Engineer: The target is a DUF4783 domain-containing protein from Crocinitomicaceae bacterium TMED16: MKVVLFYFQFLLLGTFFSGDLPYNEIAAAFEKNDATSVISYCENPVLLVVDGTEGIYNHAQASMVLMEFFKHHPGGDFDYEFQGKEEDDDIFSAARYVTETESLSVQLSFSTELSNKIQSIQIRN

The starting binder is a nanobody: DVQLQASGGGSVQAGGSLRLSCVASQNISSFYWMGWYRQVPGSQRERVALIYKTDTDYAGSVEGRFTISRDNAKNSIYLQMNNLKPEDSAVYYCRALDFRSYWGQGTQVTVSS

Structure prediction before any mutation:
């Protein structure tokens, strides 16, 4: 009886948790300029198109690329313009990264076949 | 609207070779990357090899045995698979990425001991 009841409660909590991509966590990581945290939501390797750099990077290399981006673009606010849903065939989101001097377009795409991780990050003027 | 057609799978004895082909419905230079994944029943798809321009990436289990290549004129990528092992048996899928991921239907590779 207790095991079954605990199992039902766990299932109910699971349903409240299901369907959400980690959009808030990603935005927070961008706003903290926390490259390692952003990359932790990515496939390994991940496609980066950032600050004139294009390529396929493993997590260590990708973190270094994004750390350099934050060094040149510190302290931006990260605001989603569109958040794709886990249920969609194509998961895509768009955001702005806004510093005192610039507003950059950020595009994220997610892999539905590979556990809903970020497969590409593109940051453009 | 992007379509990928994988082919070249088949049965081979351990130690043998196969070459997989994947033909895209559009110019493959428009993708950021392409690659091969494989799947055995009951498991998630796993990365085998990726190619972006001339940069390549291989899973450790296939490095030194498999080679990914591309031919822009034929809108194709290839996977040359040498020294095949029974554990390489799977359905192989090609993938292309621009902002979104596109998948082929897959081609079966079976390696008998």
């Amino acid at each position: 009886m207790k095991v079954v009841l605990f199992y039902f409660q766990f299932l109910l909590l699971g349903t409240f948790f299901s369907g959400d991509l980690p959009y808030n966590e990603i935005a927070a990581a961008f706003e903290k300029n926390d490259a390692t945290s952003v990359i932790s939501y990515c496939e390994n390797p991940v496609l980066l198109v950032v600050d004139g750099t294009e390529g396929i990077y493993n997590h260590a290399q990708a973190s270094m690329v994004l750390m350099e981006f934050f060094k040149h673009h510190p302290g931006g606010d990260f605001d989603y313009e569109f958040q794709g849903k886990e249920e969609d065939d194509d998961i895509f989101s768009a955001a702005r990264y806004v510093t005192e001097t610039e507003s950059l377009s950020v595009q994220l795409s997610f892999s539905t076949e590979l556990s809903n991780k970020i497969q590409s990050i593109q940051i453009r003027n | 609207d992007v379509q990928l057609q994988a082919s070249g799978g088949g049965s081979v004895q351990a130690g043998g070779s196969l070459r997989l082909s994947c033909v895209a419905s559009q110019n493959i230079s428009s993708f950021y990357w392409m690659g091969w994944y494989r799947q055995v029943p009951g498991s998630q798809r796993e990365r085998v090899a990726l190619i972006y321009k001339t940069d390549t990436d291989y899973a450790g289990s296939v490095e030194g045995r498999f080679t990914i290549s591309r031919d822009n004129a034929k809108n194709s990528i290839y996977l040359q698979m040498n020294n095949l092992k029974p554990e390489d048996s799977a359905v192989y899928y090609c993938r292309a990425l621009d902002f979104r991921s596109y998948w082929g239907q897959g081609t079966q590779v079976t390696v008998s001991s």

How does it sit?

Analyst: It lies across the target's strands. Its Tyr32, Trp33 and Leu97 surround target Leu47, CDR2 reaches target Pro45, Glu54 and Ile56, and its Arg95 and Arg100 pair with target Glu43 and Asp90. All structures and outcomes here are computed predictions, not laboratory measurements. Numbering is sequential along each chain, without an antibody scheme.

Engineer: With that as the template, our running best, what does D55S do?

Analyst: Binder Asp55, in CDR2, has no steady target contact. The mutation is predicted to destabilize the complex. No reliable pose emerges, and the contacts don't explain the loss.

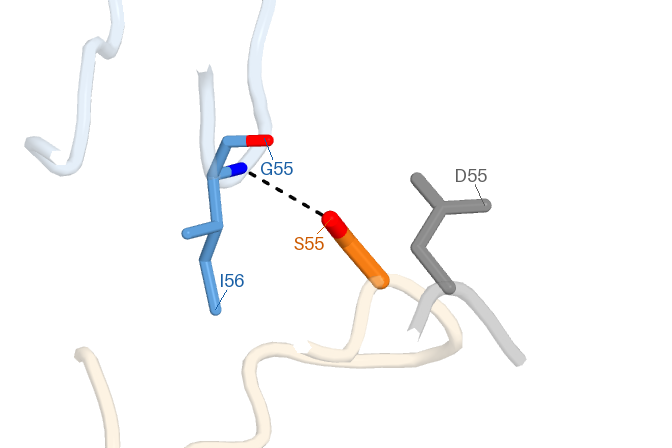
D55S is shown with the old side chain gray, the new one orange, and target Gly55 and Ile56 blue. Only one of the repeated predictions is pictured each time, with dashes for its possible hydrogen bonds; a bond that most other predictions lack is treated as absent in the text.

Engineer: What about Y32F, R95M and F99Y?

Analyst: In CDR1, Tyr32 touches target Leu47 and hydrogen-bonds to Gln122. In CDR3, Arg95 engages target Glu43 and Gln119, while Phe99 meets target Gln107, Ser109 and Gln122. The step is predicted to be neutral, so the template stays. Phe32 adds target Val49, Tyr99 moves to target Phe92, and Met95 loses the salt bridge. New packing may offset lost polar bonds.

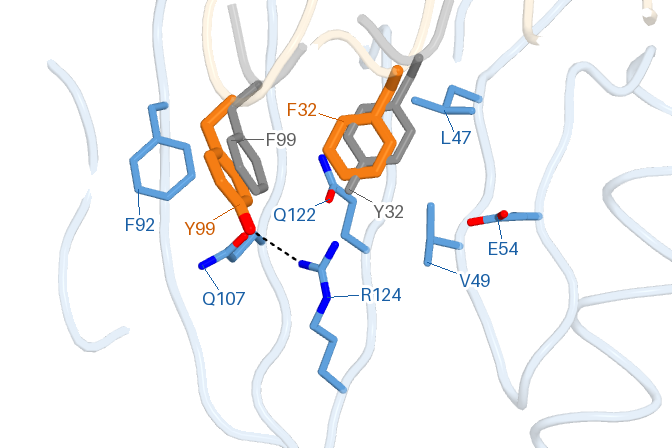
F99Y and Y32F appear with target Leu47, Val49, Phe92, Gln107 and Gln122.

Engineer: And S29F, D55N and L97I?

Analyst: Only CDR3's Leu97 has steady contacts, with target Leu47 and Gln119. The predicted effect is negative. The binder's placement becomes uncertain, and no single mutation can be blamed.

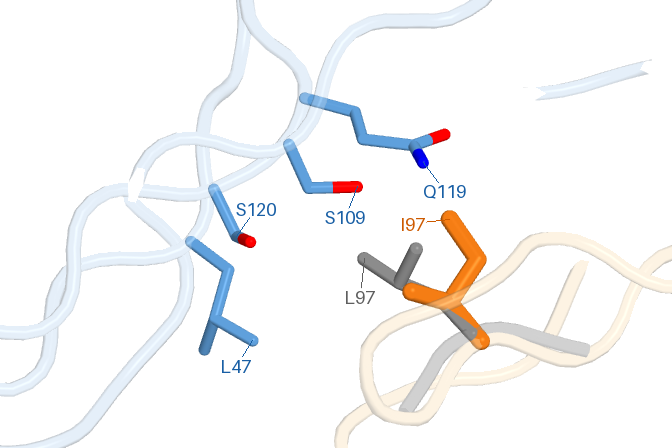
L97I is drawn with target Leu47, Ser109, Gln119 and Ser120.

Engineer: How does D57N fare?

Analyst: Asp57, in CDR2, rests against target Pro45. The mutation is predicted to be harmless, but isn't kept. Asn57 only grazes the proline, binder Arg47 gains a hydrogen bond to target Asn44's backbone, and binder Trp33 loses some packing. The charge seems dispensable here.

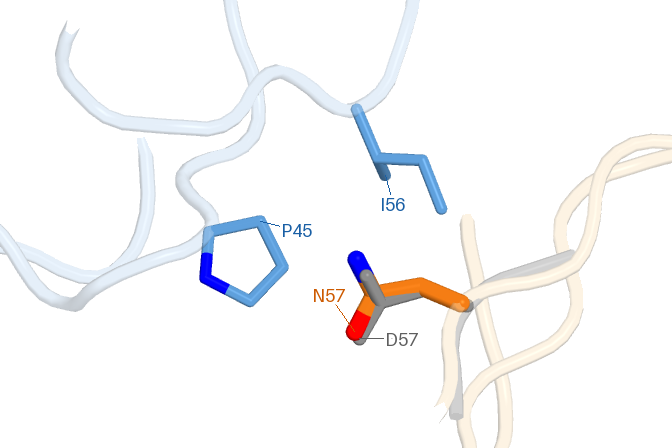
D57N appears with target Pro45 and Ile56.

Engineer: What of D57V, R95K and F99R?

Analyst: These replace the binder's contacts with target Pro45, with Glu43 and Gln119, and with Gln107 and Gln122, respectively. The combination is computed to be strongly unfavorable. There is no dependable pose, though lysine may not reproduce arginine's bonding, nor arginine the phenyl ring's packing.

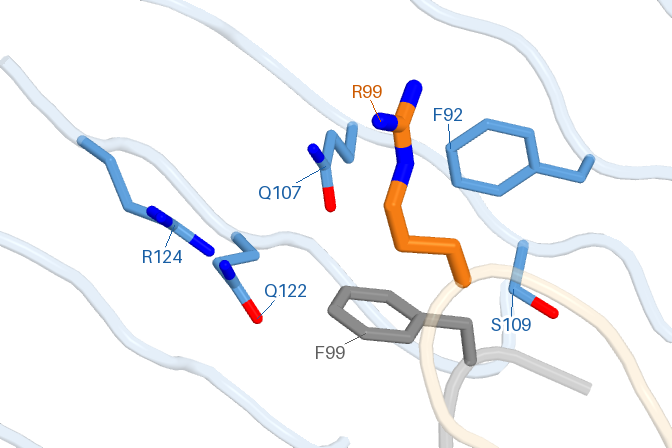
F99R is shown with target Phe92, Gln107, Ser109, Gln122 and Arg124.

Engineer: And W33Y, L97F and D98T?

Analyst: CDR1's Trp33 covers target Val46, Leu47 and Ile56. Binder Leu97 touches target Leu47 and Gln119, and binder Asp98 skims that leucine. This step is predicted to stabilize the complex greatly and becomes the template. Tyr33 keeps only target Ile56, Phe97 spans target Leu47, Ile56 and Gln119, and Thr98 stays marginal. Binder Tyr32 gains a hydrogen bond to target Glu54. A smaller ring at 33 may make room for a larger one at 97, though no mutation is isolated.

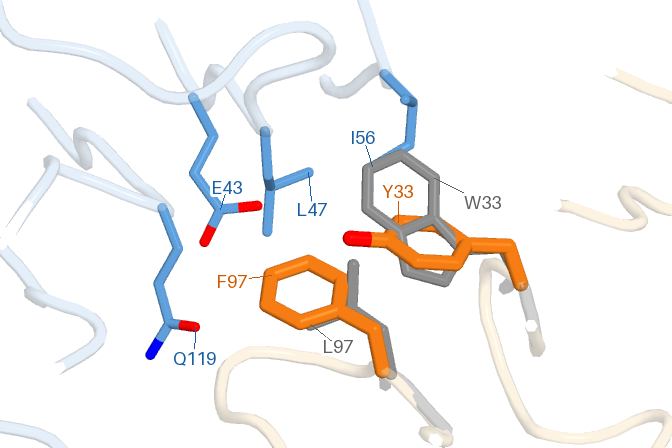
W33Y and L97F appear with target Glu43, Leu47, Ile56 and Gln119.

Engineer: What happens with Y52L, R95N and F97V?

Analyst: CDR2's Tyr52 brushes target Pro45 and Ile56, binder Arg95 still holds target Glu43 and Gln119, and Phe97 packs as just described. The predicted effect is sharply negative. No clear pose results, perhaps because the shorter side chains together leave gaps.

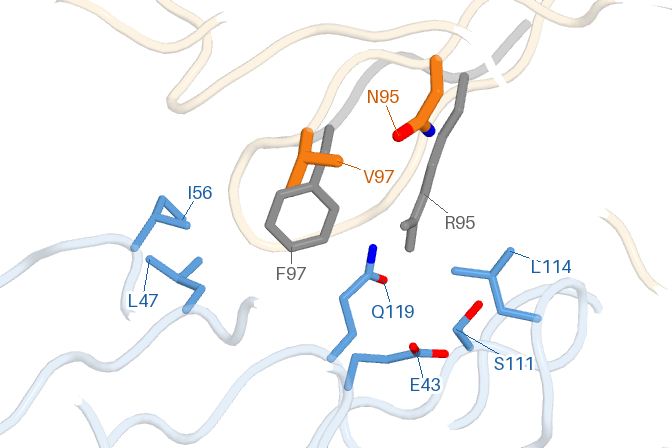
F97V and R95N are drawn with target Glu43, Leu47, Ile56 and Gln119.

Engineer: How about Y33H, F99N and S101Y?

Analyst: Binder Tyr33 lies on target Ile56, and Phe99 on target Leu47 and Gln122. CDR3's Ser101 hydrogen-bonds to target Gln119 and Asp90. The set is predicted to be highly deleterious. Without a trustworthy pose, lost nonpolar packing and crowding at 101 are only possibilities.

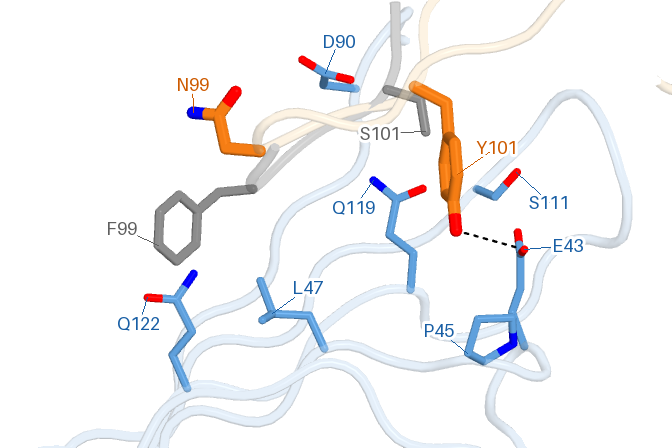
F99N and S101Y appear with target Leu47, Asp90, Gln119 and Gln122.

Engineer: And T54P, F97I and T98D?

Analyst: CDR2's Thr54 has no steady partner, binder Phe97 spans target Leu47, Ile56 and Gln119, and binder Thr98 grazes that leucine. This is computed to be unfavorable. Ile97 makes only glancing contact, while Pro54 and Asp98 make no steady ones. Thinner packing may outweigh a new salt bridge from binder Arg100 to target Asp88.

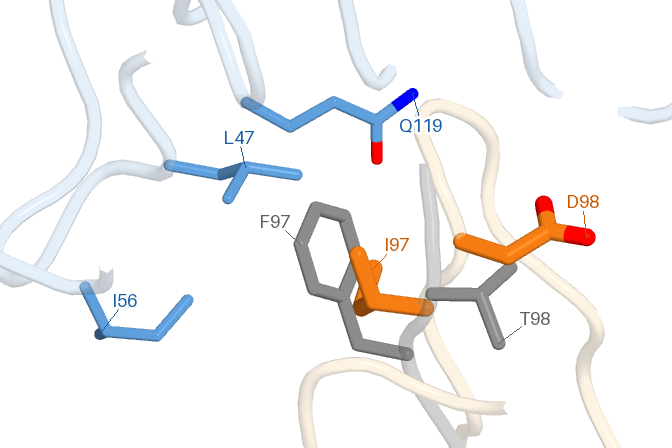
F97I and T98D are shown with target Leu47, Ile56 and Gln119.

Engineer: What do R95K, R100K and S101A do in CDR3?

Analyst: Arg95 and Ser101 both hydrogen-bond to target Gln119, while Arg100 hovers around target Asp90. The step is predicted to be harmful. Lys95 keeps the salt bridge to target Glu43, but both bonds to Gln119 vanish, suggesting that preserving charge isn't enough here.

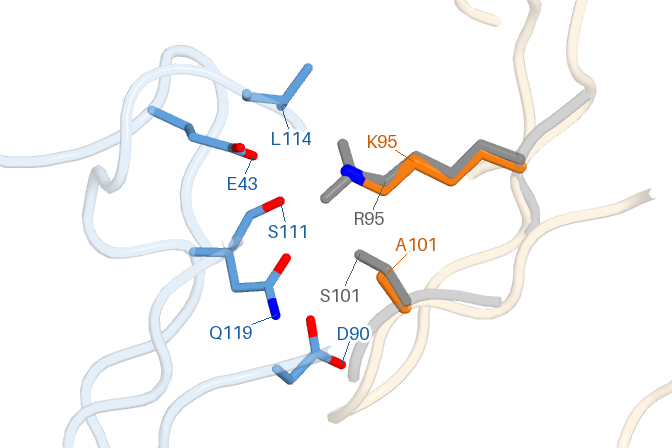
R95K and S101A appear with target Glu43, Asp90 and Gln119.

Engineer: And Y32S, R95Y and S101P?

Analyst: Binder Tyr32 contacts target Leu47, Glu54 and Ile56, and the other two bond to target Glu43, Asp90 and Gln119. These mutations are predicted to destabilize the complex severely. The pose is unresolved, but serine may lose the ring's packing, and proline may distort CDR3.

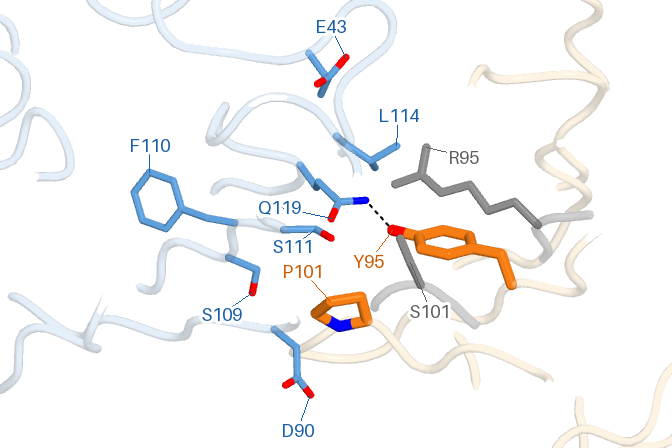
R95Y and S101P are drawn with target Glu43, Asp90, Ser111 and Gln119.

Engineer: What about K53D, D55N and F97N?

Analyst: Neither CDR2 residue has a steady contact in this template, whereas Phe97 lies against target Leu47, Ile56 and Gln119. The predicted effect is neutral, and the template stands. Asn97 hydrogen-bonds to target Gln119, and binder Phe99 gains contacts with target Val49 and Ser109. These may compensate, so a ring at 97 seems replaceable.

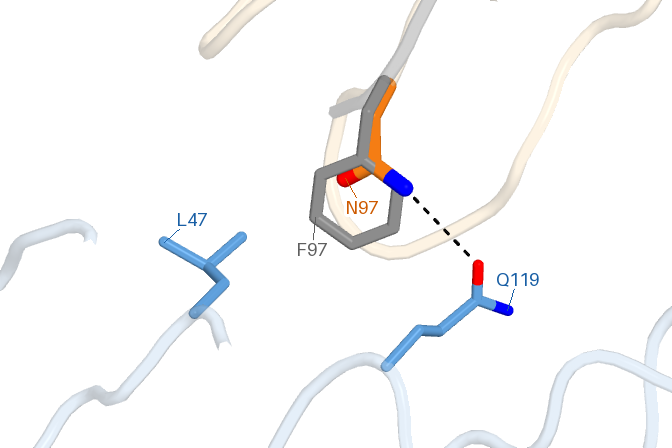
F97N appears with target Leu47 and Gln119.

Engineer: And F99H alone?

Analyst: Binder Phe99 sits against target Leu47 and Gln122. The mutation is predicted to be beneficial and joins the template. His99 keeps the leucine contact and hydrogen-bonds to target Glu54. A ring that can also donate a hydrogen bond probably suits this border between nonpolar and acidic surface.

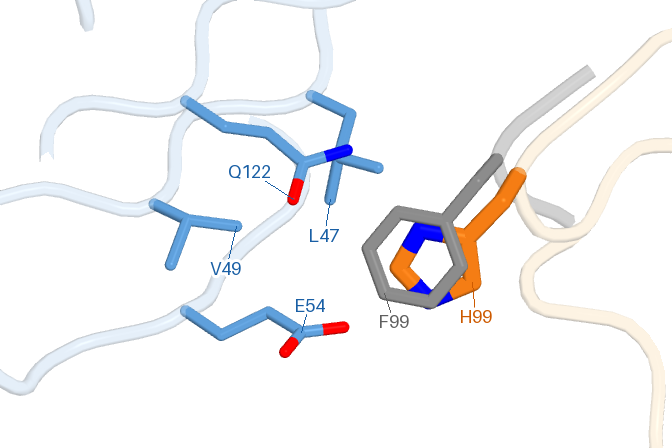
F99H is shown with target Leu47, Val49, Glu54 and Gln122.

Engineer: How do Y33S, F97L and S101K fare?

Analyst: Binder Tyr33 and Phe97 share target Ile56, Phe97 also covers target Leu47 and Gln119, and binder Ser101 bonds to that glutamine. They are predicted to be very harmful together. No convincing pose forms, possibly because both rings go while a long lysine crowds the loop.

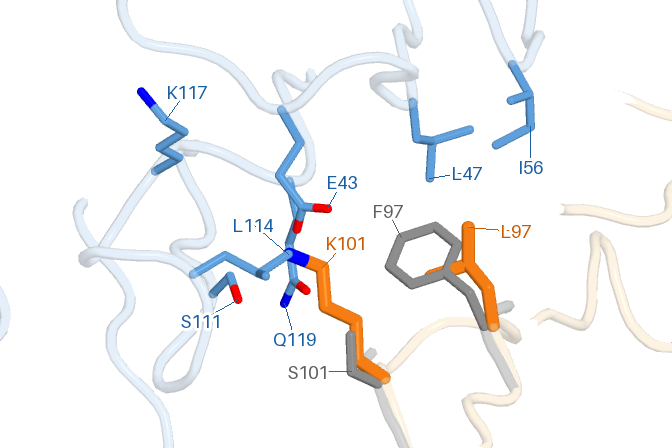
F97L and S101K appear with target Leu47, Ile56, Lys117 and Gln119.

Engineer: What does D57F do?

Analyst: Binder Asp57 now has no steady contact. The mutation is computed to be highly unfavorable. Phe57 gains target Pro45, but binder Tyr32 and Phe97 lose target Ile56, and His99 loses target Leu47. The bulky ring may pry the central contacts apart.

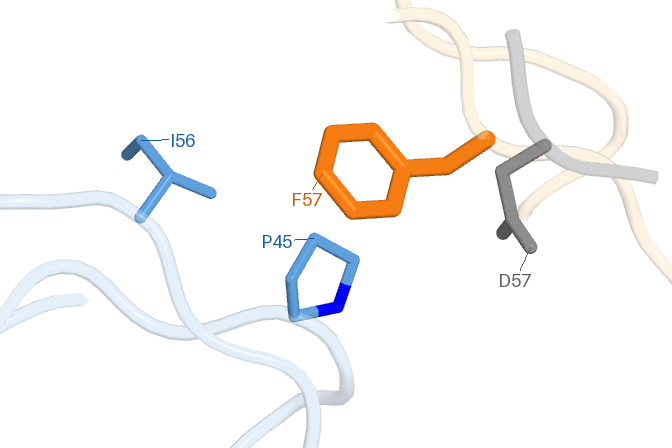
D57F is drawn with target Pro45 and Ile56.

Engineer: And Y33L, D55S and R100K?

Analyst: On the binder, Tyr33 touches target Ile56, Asp55 has no steady partner, and Arg100 pairs with target Asp90. The predicted effect is positive, making this the template. The pose shifts: Leu33 reaches target Leu47, Ile56 and Gln119, while Ser55 meets target Gly55 and hydrogen-bonds to Ile56's backbone. Lys100 gives up the salt bridge, and binder Tyr32 leaves target Leu47 and Glu54. Since D55S alone is predicted to harm the starting design, serine's value probably depends on its surroundings.

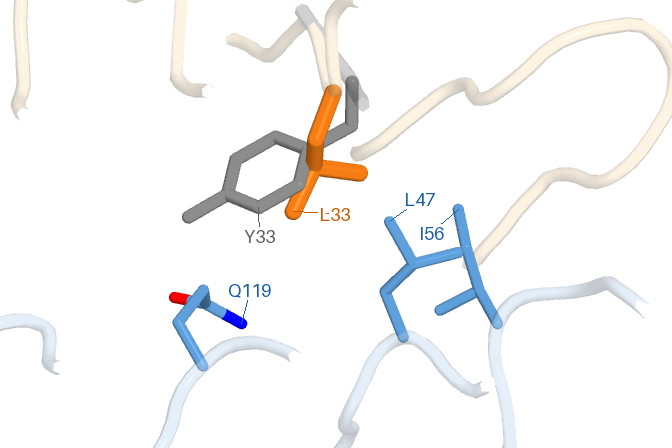
Y33L appears with target Leu47, Ile56 and Gln119.

Engineer: Which design is best overall?

Analyst: That one, carrying W33L, D55S, L97F, D98T, F99H and R100K, which together are predicted to stabilize the complex greatly relative to the start: DVQLQASGGGSVQAGGSLRLSCVASQNISSFYLMGWYRQVPGSQRERVALIYKTSTDYAGSVEGRFTISRDNAKNSIYLQMNNLKPEDSAVYYCRAFTHKSYWGQGTQVTVSS

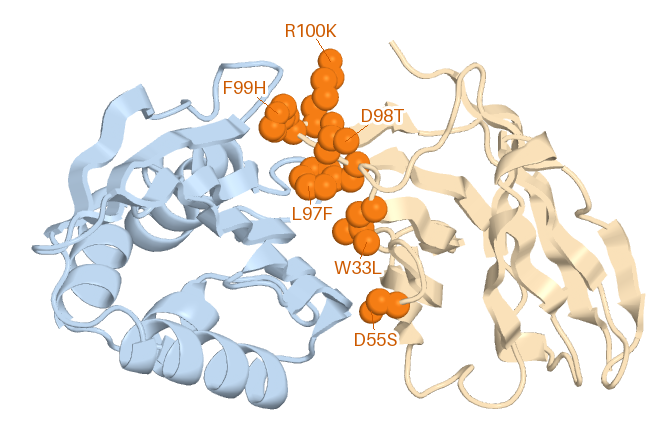
The final complex shows the target pale blue, the binder pale orange, and side chains changed from the start as orange spheres.

Engineer: What does this target want from a binder?

Analyst: The predictions favor nonpolar cover for target Leu47 and Ile56, supplied here by binder Leu33, Leu50 and Tyr52. Around it they favor polar partners: Lys53 for target Glu54, Ser55 for the target backbone in this pose, and Arg95 for target Ser111 and Gln119. Framework Tyr37 and Trp103 cover target Leu114.

Histidine at binder position 99 has the clearest individual support, though it ends up against target Phe92. Phe97 finishes on target Ser109 and Gln119, and a hydrogen-bonding asparagine there is tolerated in one combination. The predictions disfavor a bulky ring at binder position 57. Less certainly, because those mutations come in groups, they disfavor replacing binder Ser101, putting valine or isoleucine at 97, or putting serine or histidine at 33.